The target is a methyltransferase from Eubacteriales.

Target sequence: MDKVLVEIQVPAINEVYDAFIPVDVQLGQVTELVGRLVEKLSDGNFRFSNTTVLCNAETGNIYDINIVVEELKIKNGSRFILI

Starting nanobody, numbered sequentially along its chain: QVQLVESGGGLVQAGGSLRLSCAVSGRTFSIIAMGWFRQAPGKEREFVAGIIFVLGRTYVADSAKGRFTISRDNAKNSVYLQMDSLKPEDTALYYCAAIENSLIFNARDEGSYDYWGQGTQVTVSS

Backbone model:
């Protein structure tokens, strides 16, 4: 399974994570996976919810959750904000 | 299966420089990131700098920003910490650490690191 290494900025808790995400899944699935992992790693200081989103850190754009990661030109080193 | 050995510590006057080295041996292909931490007497161990191997991306603690640089030499299988403009407050035992295969990690968090060296002492006199 192909994966890319991305940066996940979490401003609410002032933390930055690095994560390997699969390229062959929908971005909504990635958002849930990353959100729940950050919740666990932060001991609940970040809370995953139905309003949690991944944004492109450079443009601020919120991604369409139905698009497969591979289609979004996400690369190793891409930066996201988790809100 | 991974061993880390620090070297390069010592006594230096304030304003001076030191270069710490971390030699990595064993199953090194599984290492995805490395970092330096330090512990001063009576204090908790704190993050100093880290490097993510895939892109060479680095993180440096605010207390060391502009003074310390982390780098990697793939040919020698080593990671370095160049320390410039040293202050007495930098006096500590410095540890090299490594992260083995992980889907998500925080390079500034010591809990993310699987392997640790024994440390090398840095003492900065005024």

All structures here are models, so every effect on binding is a prediction rather than a measurement.

The first mutant carries F105→W in the binder's CDR3, and predicted binding is essentially unchanged. Both residues lie against target D18 and share a backbone hydrogen bond with it. The larger tryptophan also reaches target L5 and F20, but the extra contact brings no clear benefit, so F105 stays.

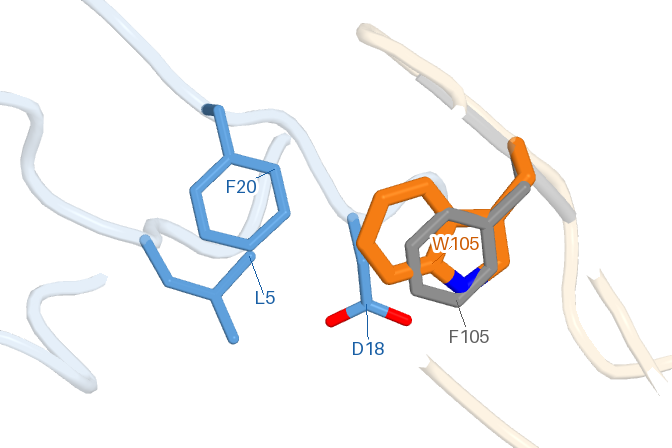
F105→W beside target L5, D18 and F20, with the old side chain gray, the new one orange and target residues blue. Dashes in these pictures mark polar contacts in a single prediction; the description keeps to bonds found in a majority of the models.

With I32→R in CDR1, computed binding goes down. Arginine rests against target F20, which isoleucine only grazes, while binder Y59 loses contact with target V16. That loss may outweigh the gain, and the starting design stands.

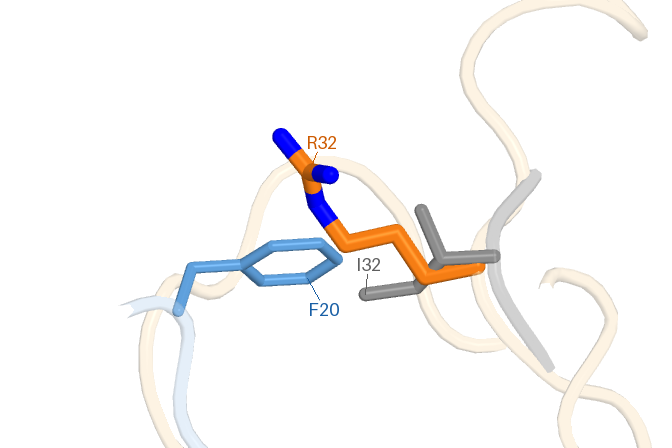
I32→R next to target F20.

Combining V54→Y in CDR2 with F105→L gives a mutant that ranks far worse. Tyrosine leaves target N76 for F20 and a hydrogen bond to the K3 backbone, while leucine preserves the contacts with target D18. Binder R57 and Y59 lose hydrogen bonds to target G77 and E7, respectively. The bulky tyrosine may displace CDR2, though either substitution could be responsible.

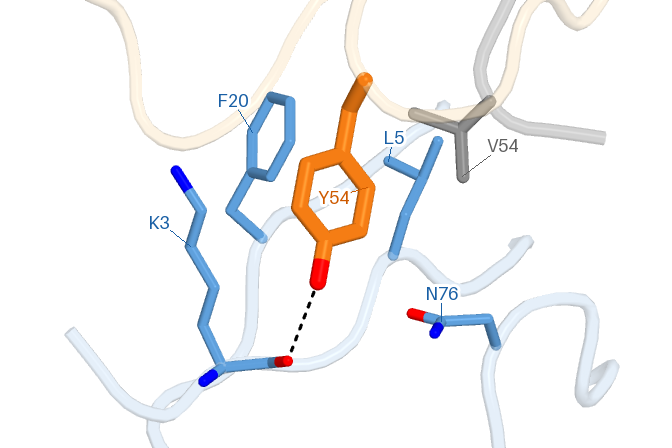
V54→Y among target K3, L5, F20 and N76.

Predicted affinity is far lower with L103→I and I104→Q in CDR3, and the binder cannot be placed reliably. Originally, L103 pairs its backbone with target F20, and I104 sits among target Y17, A19, L37 and L41. A polar amide probably suits that hydrophobic patch poorly, but its effect is not isolated here.

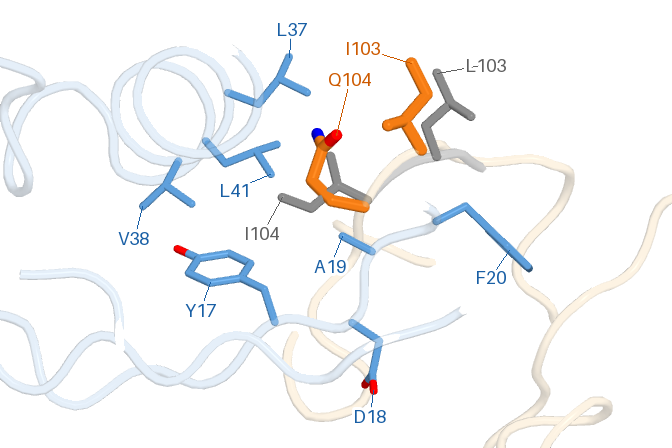
L103→I and I104→Q with target residues including Y17, A19, F20, L37 and L41.

The mutant with F105→V and R108→N is expected to be a much weaker binder, and its position on the target is uncertain. These CDR3 substitutions remove both the ring beside target D18 and the arginine that forms a salt bridge with target E15 and a hydrogen bond to the N14 backbone. Either loss could matter.

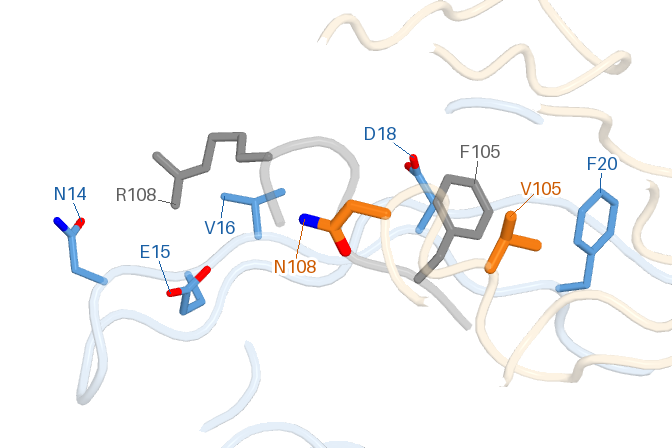
F105→V and R108→N near target N14, E15, V16, D18 and F20.

When V54→L accompanies F105→W, predicted binding is improved, making this the best design so far. Leucine keeps valine's contact with target L5 but gives up N76, and tryptophan again spans target L5, D18 and F20. Since tryptophan alone makes little difference, leucine appears to be needed, perhaps because the two larger side chains cover target L5 better together.

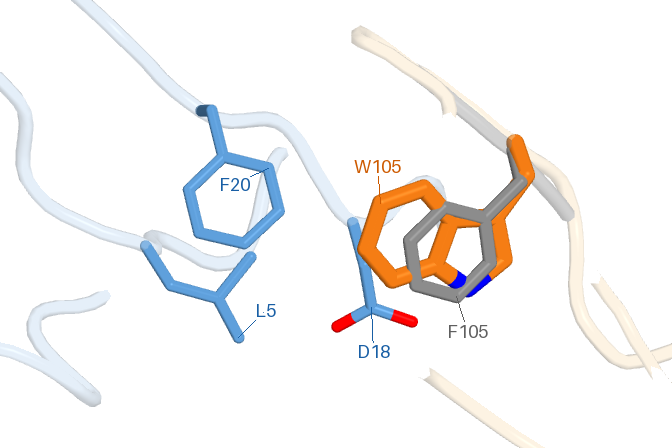
F105→W against target L5, D18 and F20.

On this new background, R57→L in CDR2 with W105→N sends computed binding sharply down, leaving no dependable model of the complex. Leucine cannot replace arginine's salt bridge to target E7 or its hydrogen bond to the G77 backbone. Asparagine lacks the broad ring that covers target L5 and F20, so both substitutions plausibly contribute.

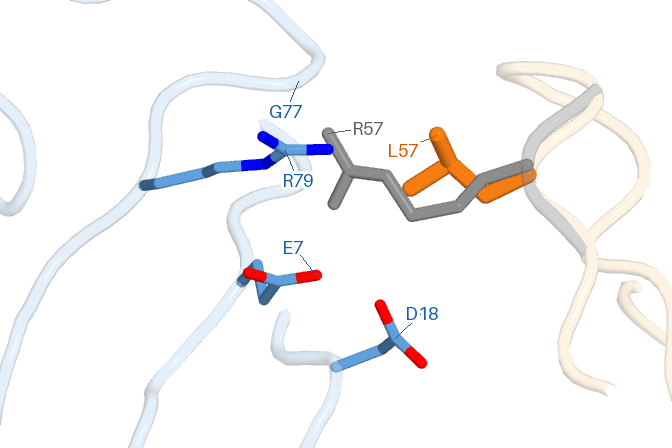
R57→L laid onto the earlier design's pose, near target E7, D18, G77 and R79.

Next, L55→F in CDR2 is paired with I104→T, and the mutant ranks far worse. It has no well-defined placement, so only the old contacts offer clues. Phenylalanine may crowd leucine's site beside target L5, N76 and G77, while threonine offers less nonpolar surface to target L37 and L41.

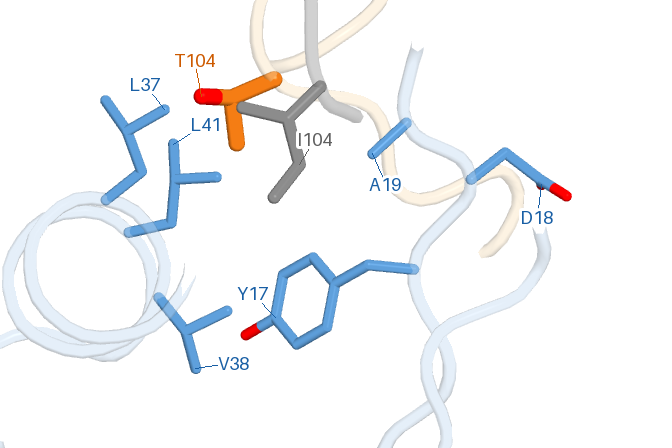
I104→T laid onto the earlier design's pose, facing target Y17, A19, L37 and L41.

The single substitution I104→M leaves predicted affinity about level. Methionine retains isoleucine's neighbors and also reaches V34 and V38 of the target. The patch seems to accept another hydrophobic shape without rewarding the longer reach, and I104 is retained.

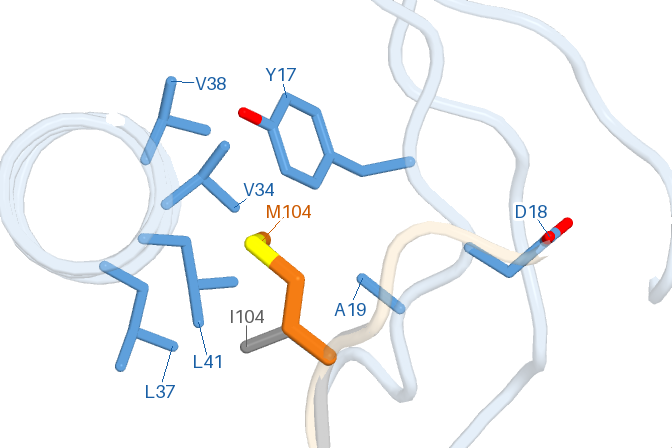
I104→M among target Y17, A19, V34, L37, V38 and L41.

With I104→N, predicted binding is greatly reduced, and no trustworthy arrangement of the complex emerges. Asparagine is not much smaller than isoleucine, but burying its amide among target Y17, A19, L37 and L41 would cost hydrogen bonds to water. Alongside the methionine, glutamine and threonine mutants, this suggests that position 104 needs a hydrophobic side chain.

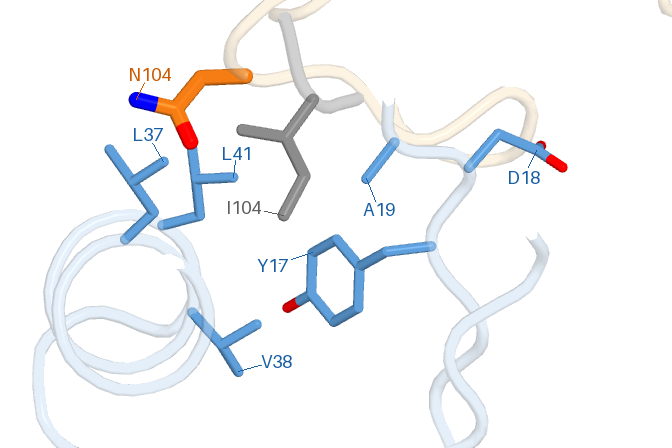
I104→N laid onto the earlier design's pose, facing target Y17, A19, L37 and L41.

I32→R returns, now alongside L54 and W105, and computed binding goes up, so it is carried forward. Arginine again makes fuller contact with target F20. This time binder Y59 keeps target V16, and binder W105 gains a hydrogen bond to target D18. These differences may explain the reversal, which shows how much a substitution can depend on its background.

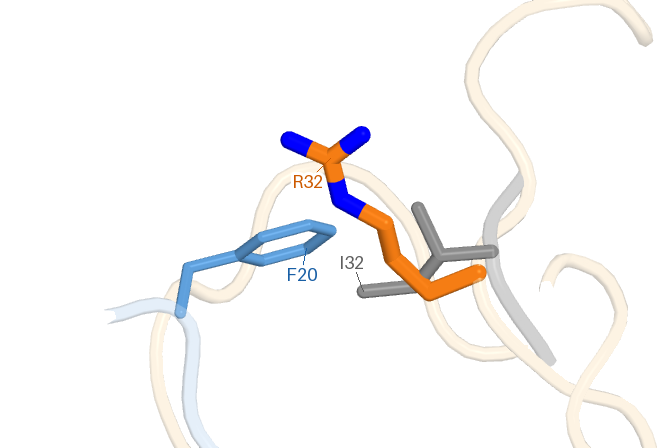
I32→R alongside target F20.

Adding R57→K and E100→V yields a mutant that ranks better and becomes the best design so far. Arginine forms a salt bridge with target E7 but lies near the positive target R79. Lysine bridges both E7 and D18 and avoids that like charge, although hydrogen bonds are lost, including one from binder Y59 to target E7. Position 100 in CDR3 makes no lasting target contact before or after. Better charge pairing is a plausible cause, but an indirect effect of valine cannot be excluded.

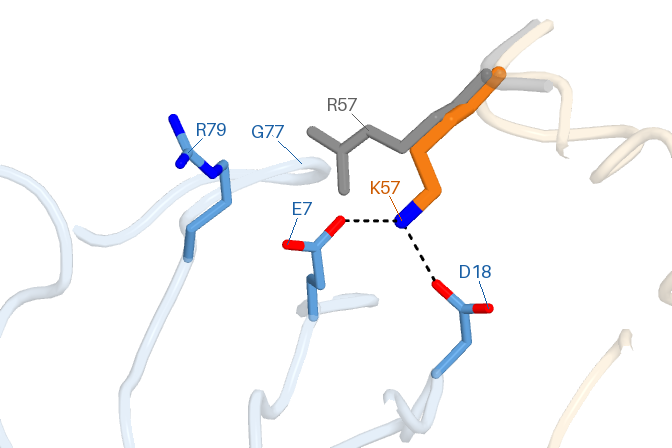
R57→K near target E7, D18, G77 and R79.

Predicted affinity is much lower after N106→D in CDR3. Asparagine hydrogen-bonds to target E15 and leans on Y17. Aspartate keeps the Y17 contact but replaces the hydrogen bond with a negative charge beside E15. Because the shape hardly changes, repulsion is the likely explanation.

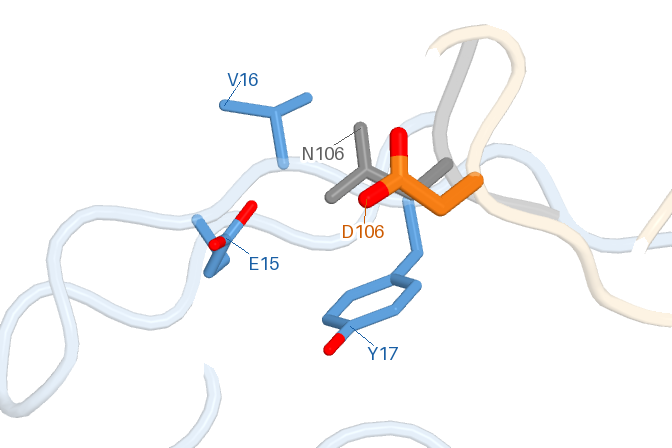
N106→D beside target E15, V16 and Y17.

Together, I52→Y in CDR2 and L103→W are expected to make a far weaker binder. In the best design so far, I52 touches target D18 and L103 lies along target F20, whereas the mutant has no reliable bound position. One or both aromatic rings may be too large to fit.

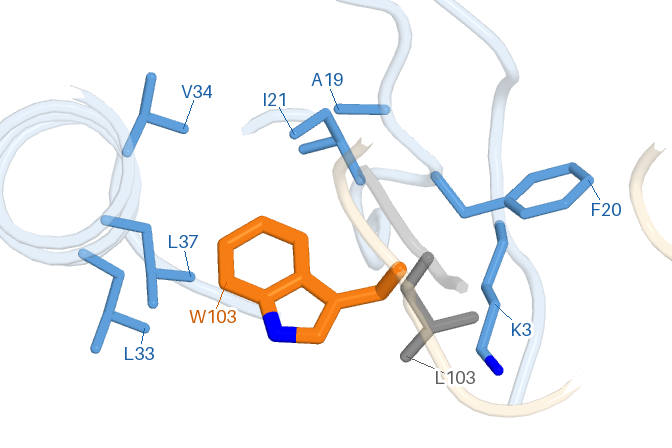
L103→W with target residues including K3, A19, F20 and L37.

Computed binding drops steeply for I52→M with W105→V, and the modeled complex is again uncertain. Both original residues touch target D18, and valine is probably too short to cover L5 and F20 as tryptophan does. The methionine's share of the loss is unknown.

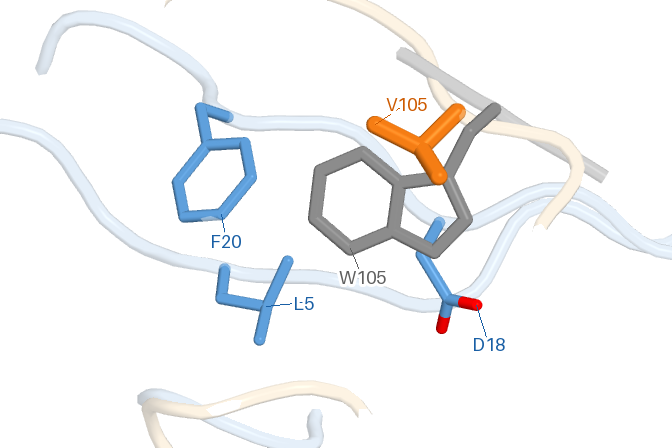
W105→V near target L5, D18 and F20.

The pair L55→R and N106→I ranks far worse, with no convincing placement on the target. Arginine brings a charge to where leucine meets target L5, and isoleucine's side chain cannot hydrogen-bond to target E15. Either mismatch could account for the result.

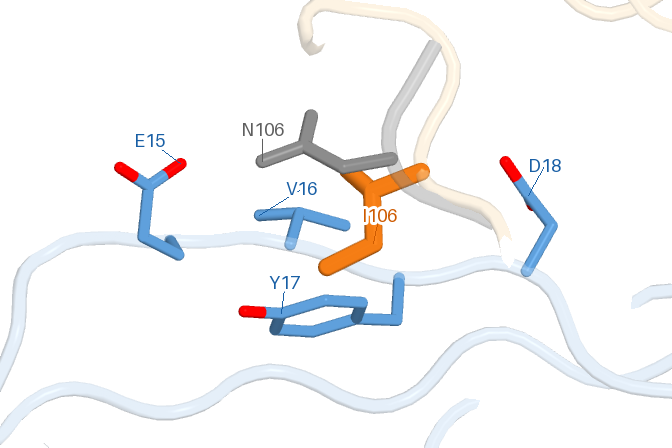
N106→I laid onto the earlier design's pose, beside target E15, V16, Y17 and D18.

For L55→V alone, predicted binding is about the same. Valine still touches target L5 and N76 but no longer reaches G77, suggesting that this last contact is dispensable. The design keeps L55.

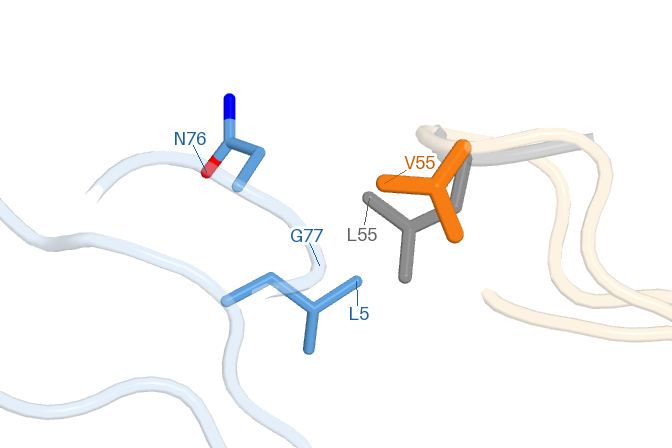
L55→V next to target L5, N76 and G77.

A mutant bearing Y59→M in CDR2 and W105→Y has far lower predicted affinity. Methionine loses tyrosine's contact with target V16 and its hydrogen bond to D18. At 105, tyrosine holds the backbone bond to target D18 but misses L5 and F20. The interface thins in two places, and their costs cannot be separated.

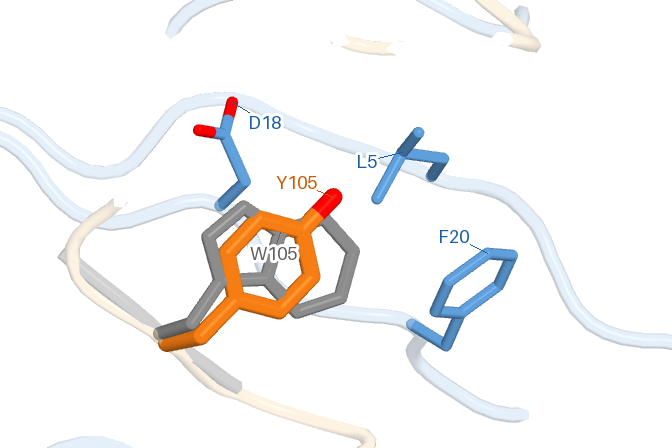
W105→Y with target L5, D18 and F20.

With I52→K, computed binding goes down by a wide margin. Lysine adds a salt bridge to the existing contact with target D18, yet binder L54 loses target F20, and binder L55 loses target L5 and G77. Accommodating the charge may pull CDR2 away from contacts worth more than the new ion pair.

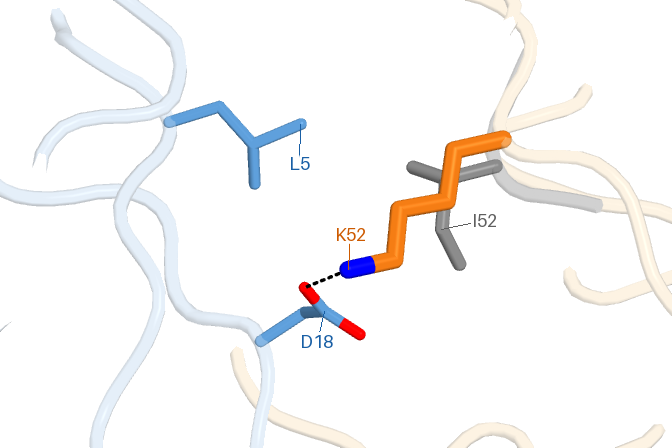
I52→K near target L5 and D18.

The best design overall carries I32→R, V54→L, R57→K, E100→V and F105→W. It is expected to be a far stronger binder than the starting nanobody, and its interface is modeled with confidence.

Final sequence: QVQLVESGGGLVQAGGSLRLSCAVSGRTFSIRAMGWFRQAPGKEREFVAGIIFLLGKTYVADSAKGRFTISRDNAKNSVYLQMDSLKPEDTALYYCAAIVNSLIWNARDEGSYDYWGQGTQVTVSS

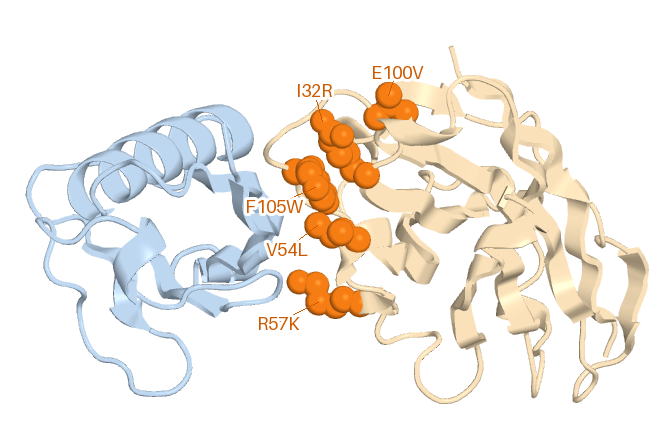
The final complex, with the target pale blue, the binder pale orange and side chains that differ from the start as orange spheres.

Against this target, the predictions favor a CDR3 whose backbone at positions 103 and 105 pairs with the target strand at F20 and D18. Around that pairing, they favor keeping leucine at 103, isoleucine or methionine at 104 for the hydrophobic patch at target L37 and L41, and asparagine at 106 as a neutral hydrogen-bond partner for target E15. Tryptophan at 105 and leucine at 54 together cover target L5 and F20, and arginine at 32 helps once that pair is present.

In CDR2, the preferred pattern is isoleucine at 52, leucine or valine at 55, tyrosine at 59, and lysine at 57 facing target E7 and D18, a choice tested only together with valine at 100. The clearest things to avoid are a polar residue at 104, a negative charge at 106 and lysine at 52. Paired substitutions also argue, less directly, against large rings at 52, 54 or 103 and small side chains at 105. An added contact or salt bridge does not by itself raise predicted affinity, especially when existing contacts are lost along the way.